Shaping a nanobody against a Pseudomonas agarici DUF7716 protein

This site on the DUF7716 domain-containing protein from Pseudomonas agarici posed a mixed chemical problem. Its helices and loops placed aromatic and aliphatic groups beside acids, amides and histidines. A binder had to cover the greasy patches while supplying partners for polar groups that would lose their water.

Target sequence: MKKYEKILDLIKENSKIQWDSAIFCNLKSWENEPENCEIIILEGDDELEDLGDIYNHIPKLALSLNVRQLLDIETLRSVIAAQNKVNPKSGVYDYVHAINHYREYDSFFELDPN

Starting nanobody (VHH): QVQLQESGGGLVQAGGSLRLSCAVSGITFSTAWMYWYRQAPGKQRELVAIIFASGGSNYADSAKGRFTISRDNTKNTVYLQMDNLKPEDTAVYYCNAYYRARHYWGQGTQVTVSS

Modelled complex:
Amino acid sequence: MKKYEKILDLIKENSKIQWDSAIFCNLKSWENEPENCEIIILEGDDELEDLGDIYNHIPKLALSLNVRQLLDIETLRSVIAAQNKVNPKSGVYDYVHAINHYREYDSFFELDPN
Amino acid sequence: QVQLQESGGGLVQAGGSLRLSCAVSGITFSTAWMYWYRQAPGKQRELVAIIFASGGSNYADSAKGRFTISRDNTKNTVYLQMDNLKPEDTAVYYCNAYYRARHYWGQGTQVTVSS
Repeated sequence: MKKYEKILDLIKENSKIQWDSAIFCNLKSWENEPENCEIIILEGDDELEDLGDIYNHIPKLALSLNVRQLLDIETLRSVIAAQNKVNPKSGVYDYVHAINHYREYDSFFELDPN
Repeated sequence: QVQLQESGGGLVQAGGSLRLSCAVSGITFSTAWMYWYRQAPGKQRELVAIIFASGGSNYADSAKGRFTISRDNTKNTVYLQMDNLKPEDTAVYYCNAYYRARHYWGQGTQVTVSS
């Protein structure tokens, strides 16, 4: 398990995160103040498949920390790459919006979203 | 509570210029993605330009080289400078904000380009 104080800290180090990891946070905190939301990384099957809620597929660690999955690390990397392509000057709020866009539409932002 | 108000539309001759403005209230403007869309009669709404929170911008092919999107975070306002206007640019132009996973729309401003 790894912790980051902010999403931008994770984005800067995303290449160091193991491929079979997933990103967790308090989703209400993400909605209200995403730039300062604490980020929890659960790493591999030992953490991700050690379930506390089998029916909703929620890890014990996630339940104990009151966090839920935001996205997996491979998806985050794809979101970062797509956002950097459309705006090389992207800042934290651009990455937040790109993550939210993917979560809502199950697709990356494009210039022709409709 | 969230309000977007477009202005600056009107009638202009082909080859002319217009500057559209959109004043925004009810959000933290500096953190939002801001868009301009347009819709011509009988056509689907299309993206014209986006300006990101960091200030980077991008354009649809039809707008590249003629239109410039900009923002003033001290005035909570986004702009679209439209140069070398063509009759094909005739449409209602809409401001849009993407903020906290939601899109917010203005009422639109009419742009009419006469030949």

Residues were numbered sequentially along each chain, without an antibody numbering scheme. Every structure and binding outcome here was computed from a model of the interface, and none was measured.

At the start, the binder's CDR1 lay against the target's Tyr93, Asp94 and His97. CDR2 reached from Asp94 to Val86, Asn87 and Phe109, while CDR3 met His97, Asn100 and His101. All substitutions were in the binder, and each variant was built on and compared with the best design so far.

1. Y98F+Y99N changed CDR3, where Tyr98 packed on target His97 and hydrogen-bonded to the His101 backbone, and Tyr99 grazed His97. The pair was predicted to be harmless, with no real gain, and was not kept. Phe98 lay against target His97, Asn100 and His101, and Asn99 against His97. Broader packing may have offset the lost hydrogen bond.

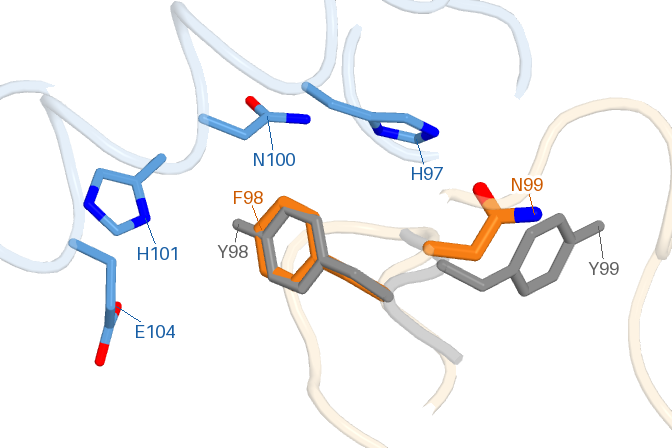
Y98F+Y99N near target His97, Asn100, His101 and Glu104, with old side chains gray, new ones orange and target residues blue. Here and below, any dashes link polar atoms that lie close in one sampled model; the text goes by what most predictions agree on, which may be fewer bonds.

2. G56P+Y98F replaced CDR2's Gly56, which brushed target Asn87, and removed the Tyr98 hydroxyl near His101. This variant underperformed in silico. Pro56 rested on target Asn87 and Lys89, and Phe98 packed as in variant 1. The missing hydrogen bond may have mattered here, but the contacts did not explain why the two variants differed.

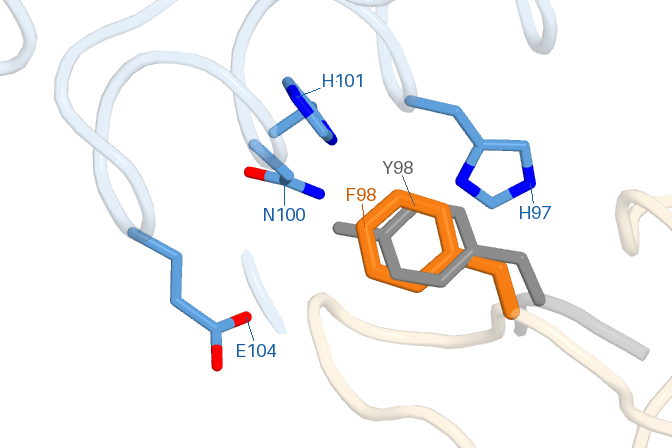
Y98F beside target His97, Asn100, His101 and Glu104.

3. T31L+A53K+S54Y altered Thr31 in CDR1, which packed on target Tyr93, and two CDR2 residues whose backbones bonded to target Asp94. Ser54 also hydrogen-bonded through its hydroxyl in the region of Asn87 and Asp94. The substitutions were predicted to destabilize the complex greatly, and no reliable pose emerged. Three larger side chains may have crowded this close polar fit.

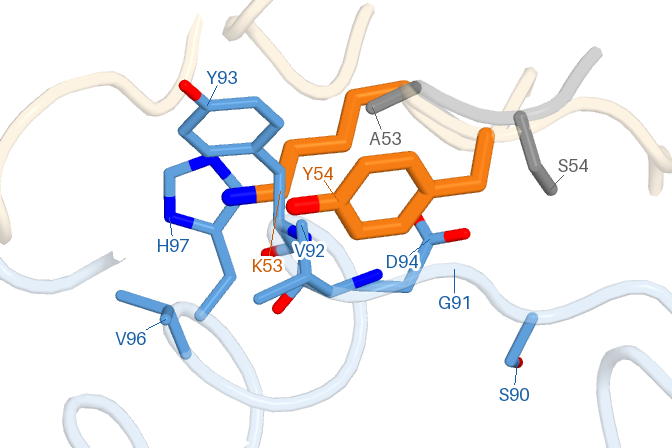
S54Y+A53K laid onto the earlier design's pose, near target Ser90, Tyr93 and Asp94.

4. G56P+S57A+Y99N changed Gly56, lightly touching target Asn87; Ser57, which had no lasting contact; and Tyr99, at the edge of target His97. The variant was more likely to bind, by the model, and became the best design so far. Pro56 packed on target Asn87 and Lys89, Asn99 met His97, and Ala57 stayed clear. Proline may have stiffened CDR2, but it had also appeared in variant 2, so no single substitution earned the credit.

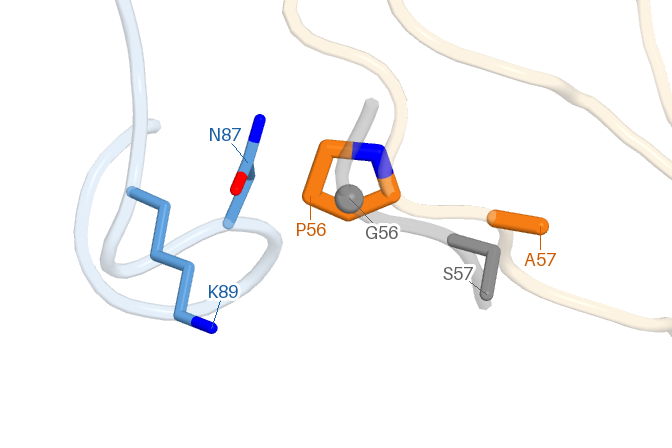
G56P+S57A with target Asn87 and Lys89.

5. Y35L exchanged a CDR1 ring that packed on target Phe109 for a smaller aliphatic group. It was predicted to stabilize the complex greatly and was carried forward. Leu35 scarcely reached Phe109, but binder Tyr98 shifted from target His97 to pack on and hydrogen-bond with His101, and binder Arg100 bonded to the target's Glu31 backbone. Removing bulk perhaps let neighboring side chains settle better, despite some lost packing by binder Trp33 and Phe52.

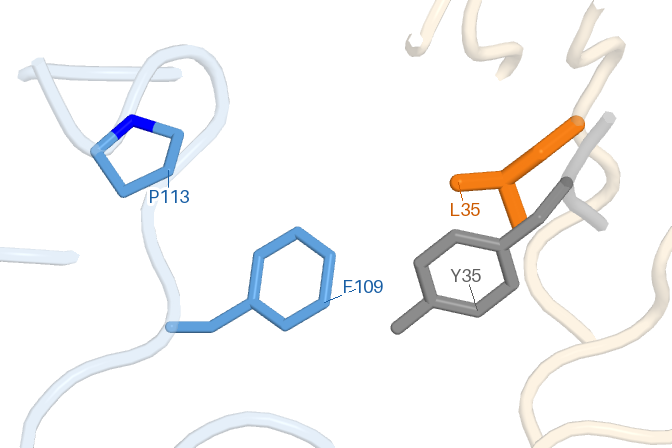
Y35L near target Phe109 and Pro113.

6. T31Y+A53D+R100H replaced Thr31, against target Tyr93; Ala53, backbone-bonded to target Asp94; and Arg100, bonded to the target's Glu31 backbone. By the model, binding became much less likely. Tyr31 kept the old contacts, but Asp53 put a negative charge near target Asp94, and His100 only skimmed Glu31 and Asn32. Binder Ser54 also lost backbone-mediated hydrogen bonds. Repulsion between the carboxylates was a plausible contributor.

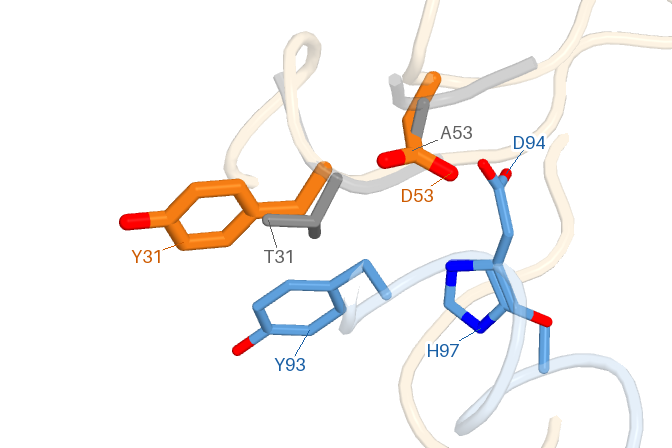
A53D+T31Y with target Tyr93, Asp94 and His97.

7. I50M+S54R+Y98M changed CDR2's Ile50, packed on target Phe109 and Leu111; Ser54, bonded to target Asn87, Lys89 and Asp94; and Tyr98, against target His101 and Phe109. The set was predicted to be very harmful, and the model could not place the binder with confidence. Arginine probably fitted poorly in serine's small niche, though either flexible methionine could have contributed.

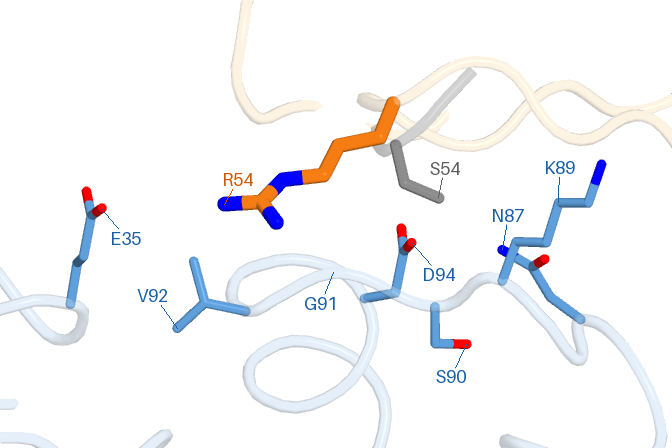
S54R laid onto the earlier design's pose, near target Asn87, Lys89 and Asp94.

8. W33T+Y98E+R100K included CDR1's Trp33, which packed on target Gln83, Asp94, His97 and Phe109 and hydrogen-bonded to Asp94. Tyr98 had engaged target His101, and Arg100 the Glu31 backbone. The variant underperformed severely in silico and gave no dependable pose. Losing two aromatic rings at once likely removed much of the packing surface.

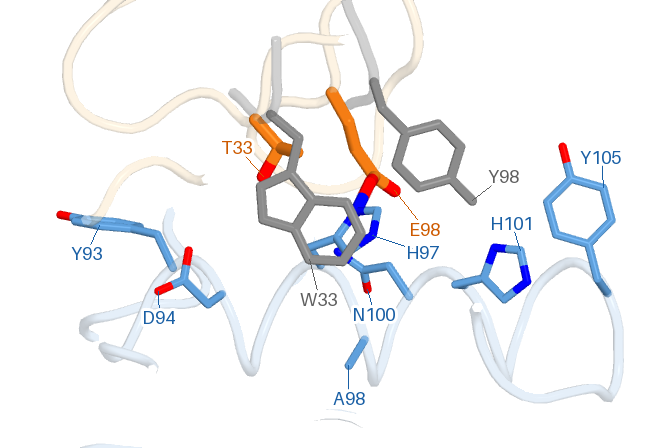
W33T+Y98E near target Asp94, His97, His101 and Tyr105.

9. W33Y put a smaller aromatic in place of the indole that stretched from target Gln83 to Phe109. The predicted result was a large destabilization. Tyr33 still bonded to target Asp94 and packed on His97 and Phe109, but missed Gln83, while binder Ala53 and Ser54 each lost a hydrogen bond. The indole's shape seemed to matter, perhaps by holding CDR2 in register.

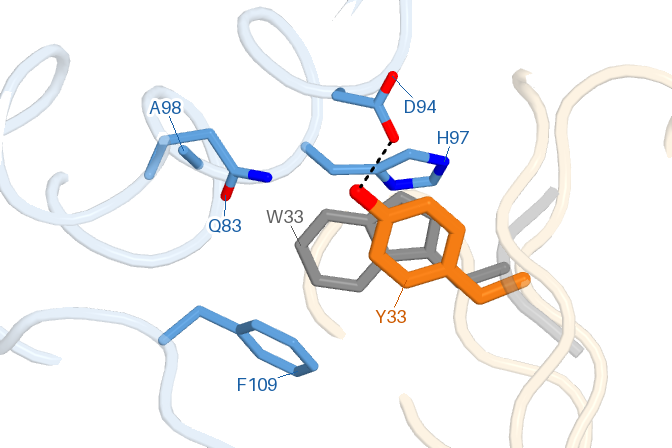
W33Y among target Gln83, Asp94, His97 and Phe109.

10. T31V+F52W changed Thr31, against target Tyr93, and CDR2's Phe52, against target Val86 and Asn87. It outperformed the best design so far in silico and took its place. Val31 kept the Tyr93 packing and the backbone bond to target His97. Trp52 extended to target Phe109 and Leu111, and binder Arg102 gained a hydrogen bond to Tyr105. Wider coverage of the hydrophobic patch was a likely reason, although valine's share was not isolated.

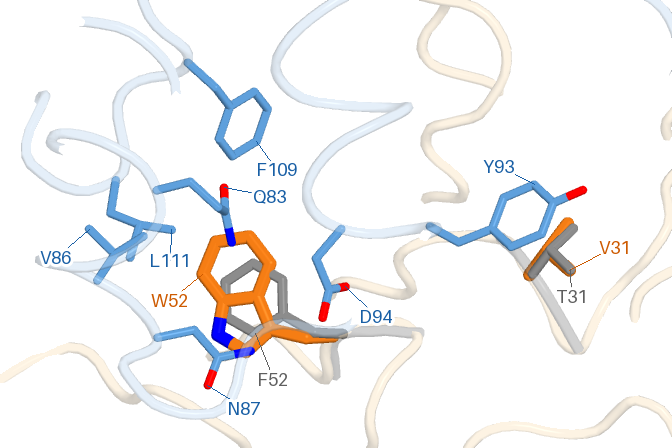
F52W+T31V with target Val86, Asn87, Tyr93, Phe109 and Leu111.

11. W52S+P56N introduced polar side chains where Trp52 covered target Val86, Asn87, Phe109 and Leu111 and Pro56 leaned on Asn87 and Lys89. The model made this variant far less likely to bind and settled on no convincing pose. Serine presumably left the patch uncovered, and asparagine may have loosened the loop.

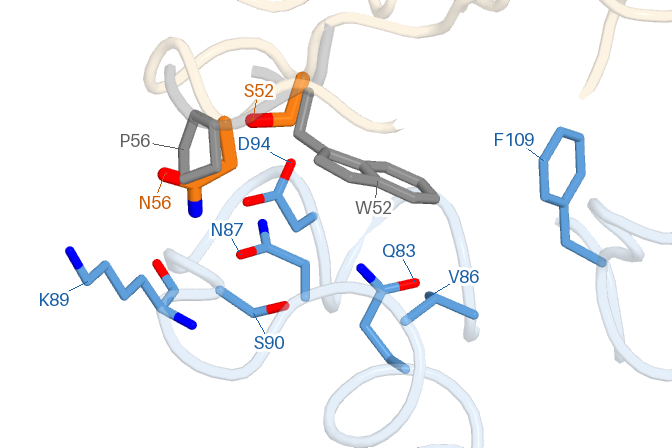
W52S+P56N laid onto the earlier design's pose, near target Val86, Asn87, Lys89 and Phe109.

12. W52F+Y98I shrank Trp52, on the patch around target Val86 and Leu111, and replaced Tyr98, which met target His101 and Phe109. Together they were predicted to be harmful. Phe52 reached target Phe109 but not Leu111, and Ile98 merely brushed His97. Binder Ala101 also left target Glu104 and Tyr105. Reduced reach at either substituted position could have been responsible.

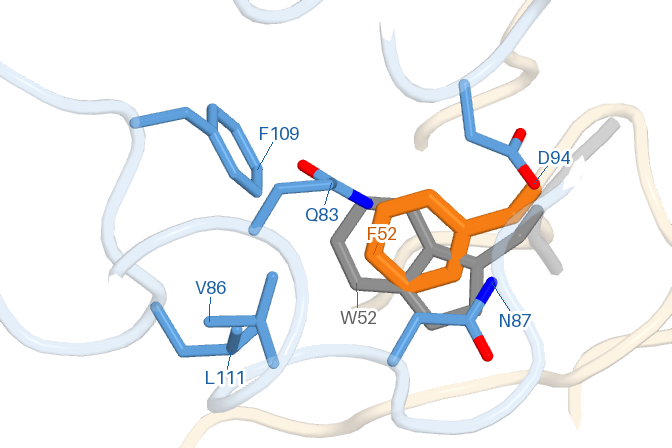
W52F with target Val86, Asn87, Phe109 and Leu111.

13. A53L+S54Y+A101S changed Ala53 and Ser54, both bonded to target Asp94, and CDR3's Ala101, which packed on target Glu104 and bonded through its backbone to Tyr105. In silico, the variant underperformed by a wide margin. Leu53 packed on target Tyr93 and Tyr54 on Gly91, but serine's side-chain bonds disappeared, and binder Pro56 left Asn87 and Lys89. Ser101 made only glancing contact. Added bulk may have displaced CDR2.

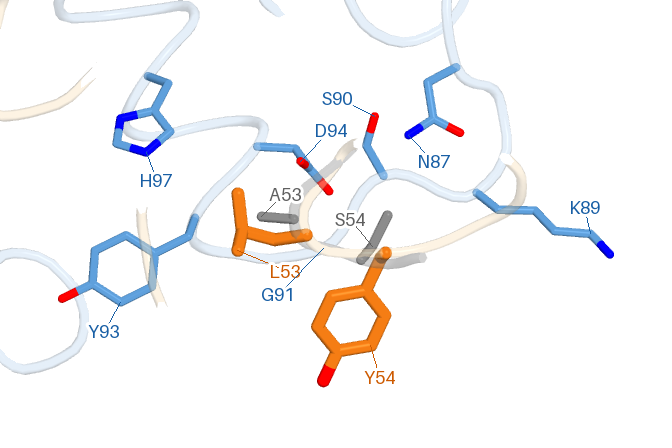
S54Y+A53L near target Asn87, Gly91, Tyr93 and Asp94.

14. W52N placed a small amide where the indole covered target Val86, Asn87, Phe109 and Leu111. This was predicted to destabilize the complex severely. Asn52 hydrogen-bonded to target Gln83 and Asn87 but abandoned the hydrophobic residues, and binder Tyr98 lost its bond to His101. New hydrogen bonds apparently could not repay the lost nonpolar burial.

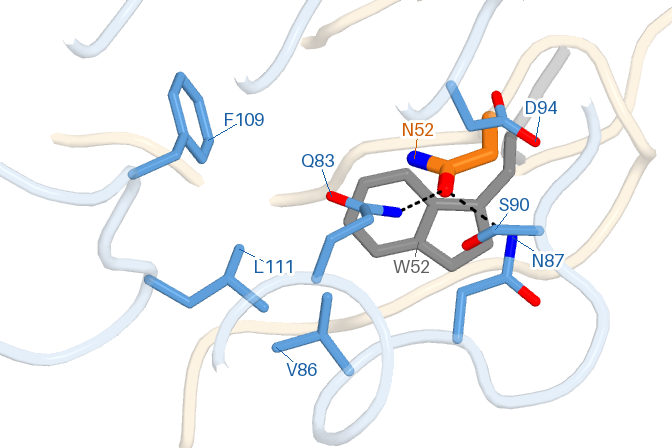
W52N among target Gln83, Val86, Asn87, Phe109 and Leu111.

15. Y98N removed the ring that packed on target His101 and Phe109, along with its hydrogen bond to His101. The substitution was predicted to be highly harmful. Asn98 only grazed target His97, binder Ala101 lost Glu104 and Tyr105, and binder Arg102 lost its salt bridge to Glu104. The ring probably helped position the rest of CDR3.

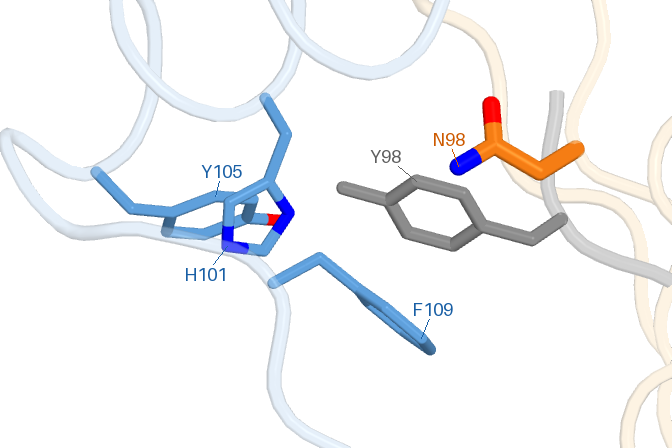
Y98N near target His101, Tyr105 and Phe109.

16. N99Y restored the original tyrosine where Asn99 had only slight contact with target His97. By the model, binding was about as likely as before, and Asn99 was retained. Tyr99 touched His97 just as lightly. This peripheral position seemed tolerant, suggesting that the gain in variant 4 owed more to CDR2.

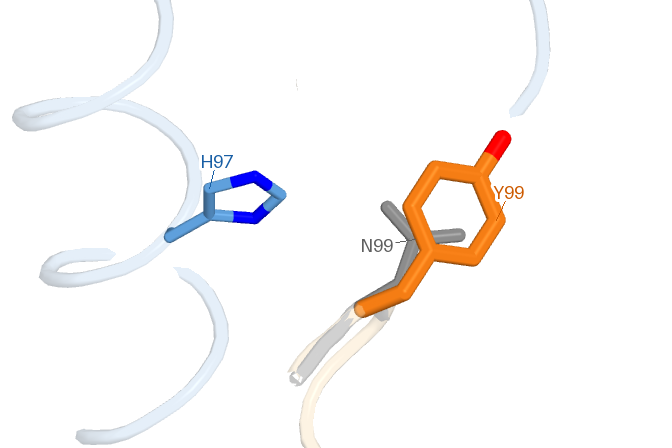
N99Y beside target His97.

The best design overall was variant 10, carrying T31V+Y35L+F52W+G56P+S57A+Y99N. It had a confidently modeled interface and was predicted to be far more likely to bind than the starting nanobody.

Final sequence: QVQLQESGGGLVQAGGSLRLSCAVSGITFSVAWMLWYRQAPGKQRELVAIIWASGPANYADSAKGRFTISRDNTKNTVYLQMDNLKPEDTAVYYCNAYNRARHYWGQGTQVTVSS

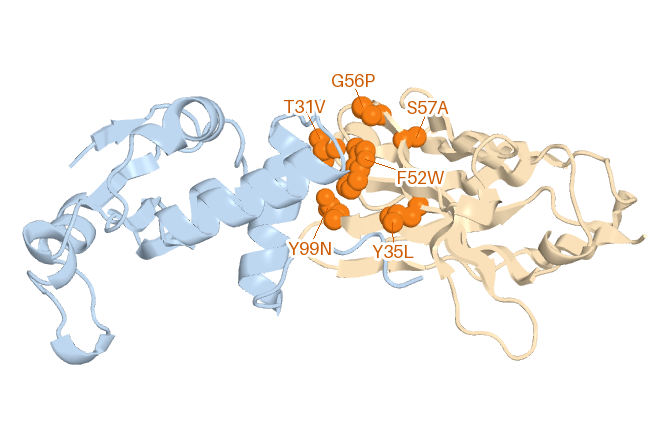
The whole final complex, with the target pale blue, the binder pale orange and side chains differing from the start as orange spheres.

The predictions favored aromatic residues at three binder positions: Trp33 across target Gln83, Asp94, His97 and Phe109; Trp52 over Val86, Phe109 and Leu111; and Tyr98 against His101 and Phe109. Single substitutions to tyrosine at 33, or asparagine at 52 or 98, brought large predicted losses. At 35, leucine was strongly favored over tyrosine, despite touching the target less.

Around these rings, the favored design kept small Ala53 and Ser54 bonded to target Asp94, Ile50 on the hydrophobic patch, and Arg100 and Arg102 paired with target Glu31 and Glu104. Val31 and Pro56 were supported only in combinations, and position 99 accepted either residue tried. The predictions argued against shrinking the three aromatics and, on evidence from combined substitutions, against bulk at 53 and 54 or an acid beside target Asp94.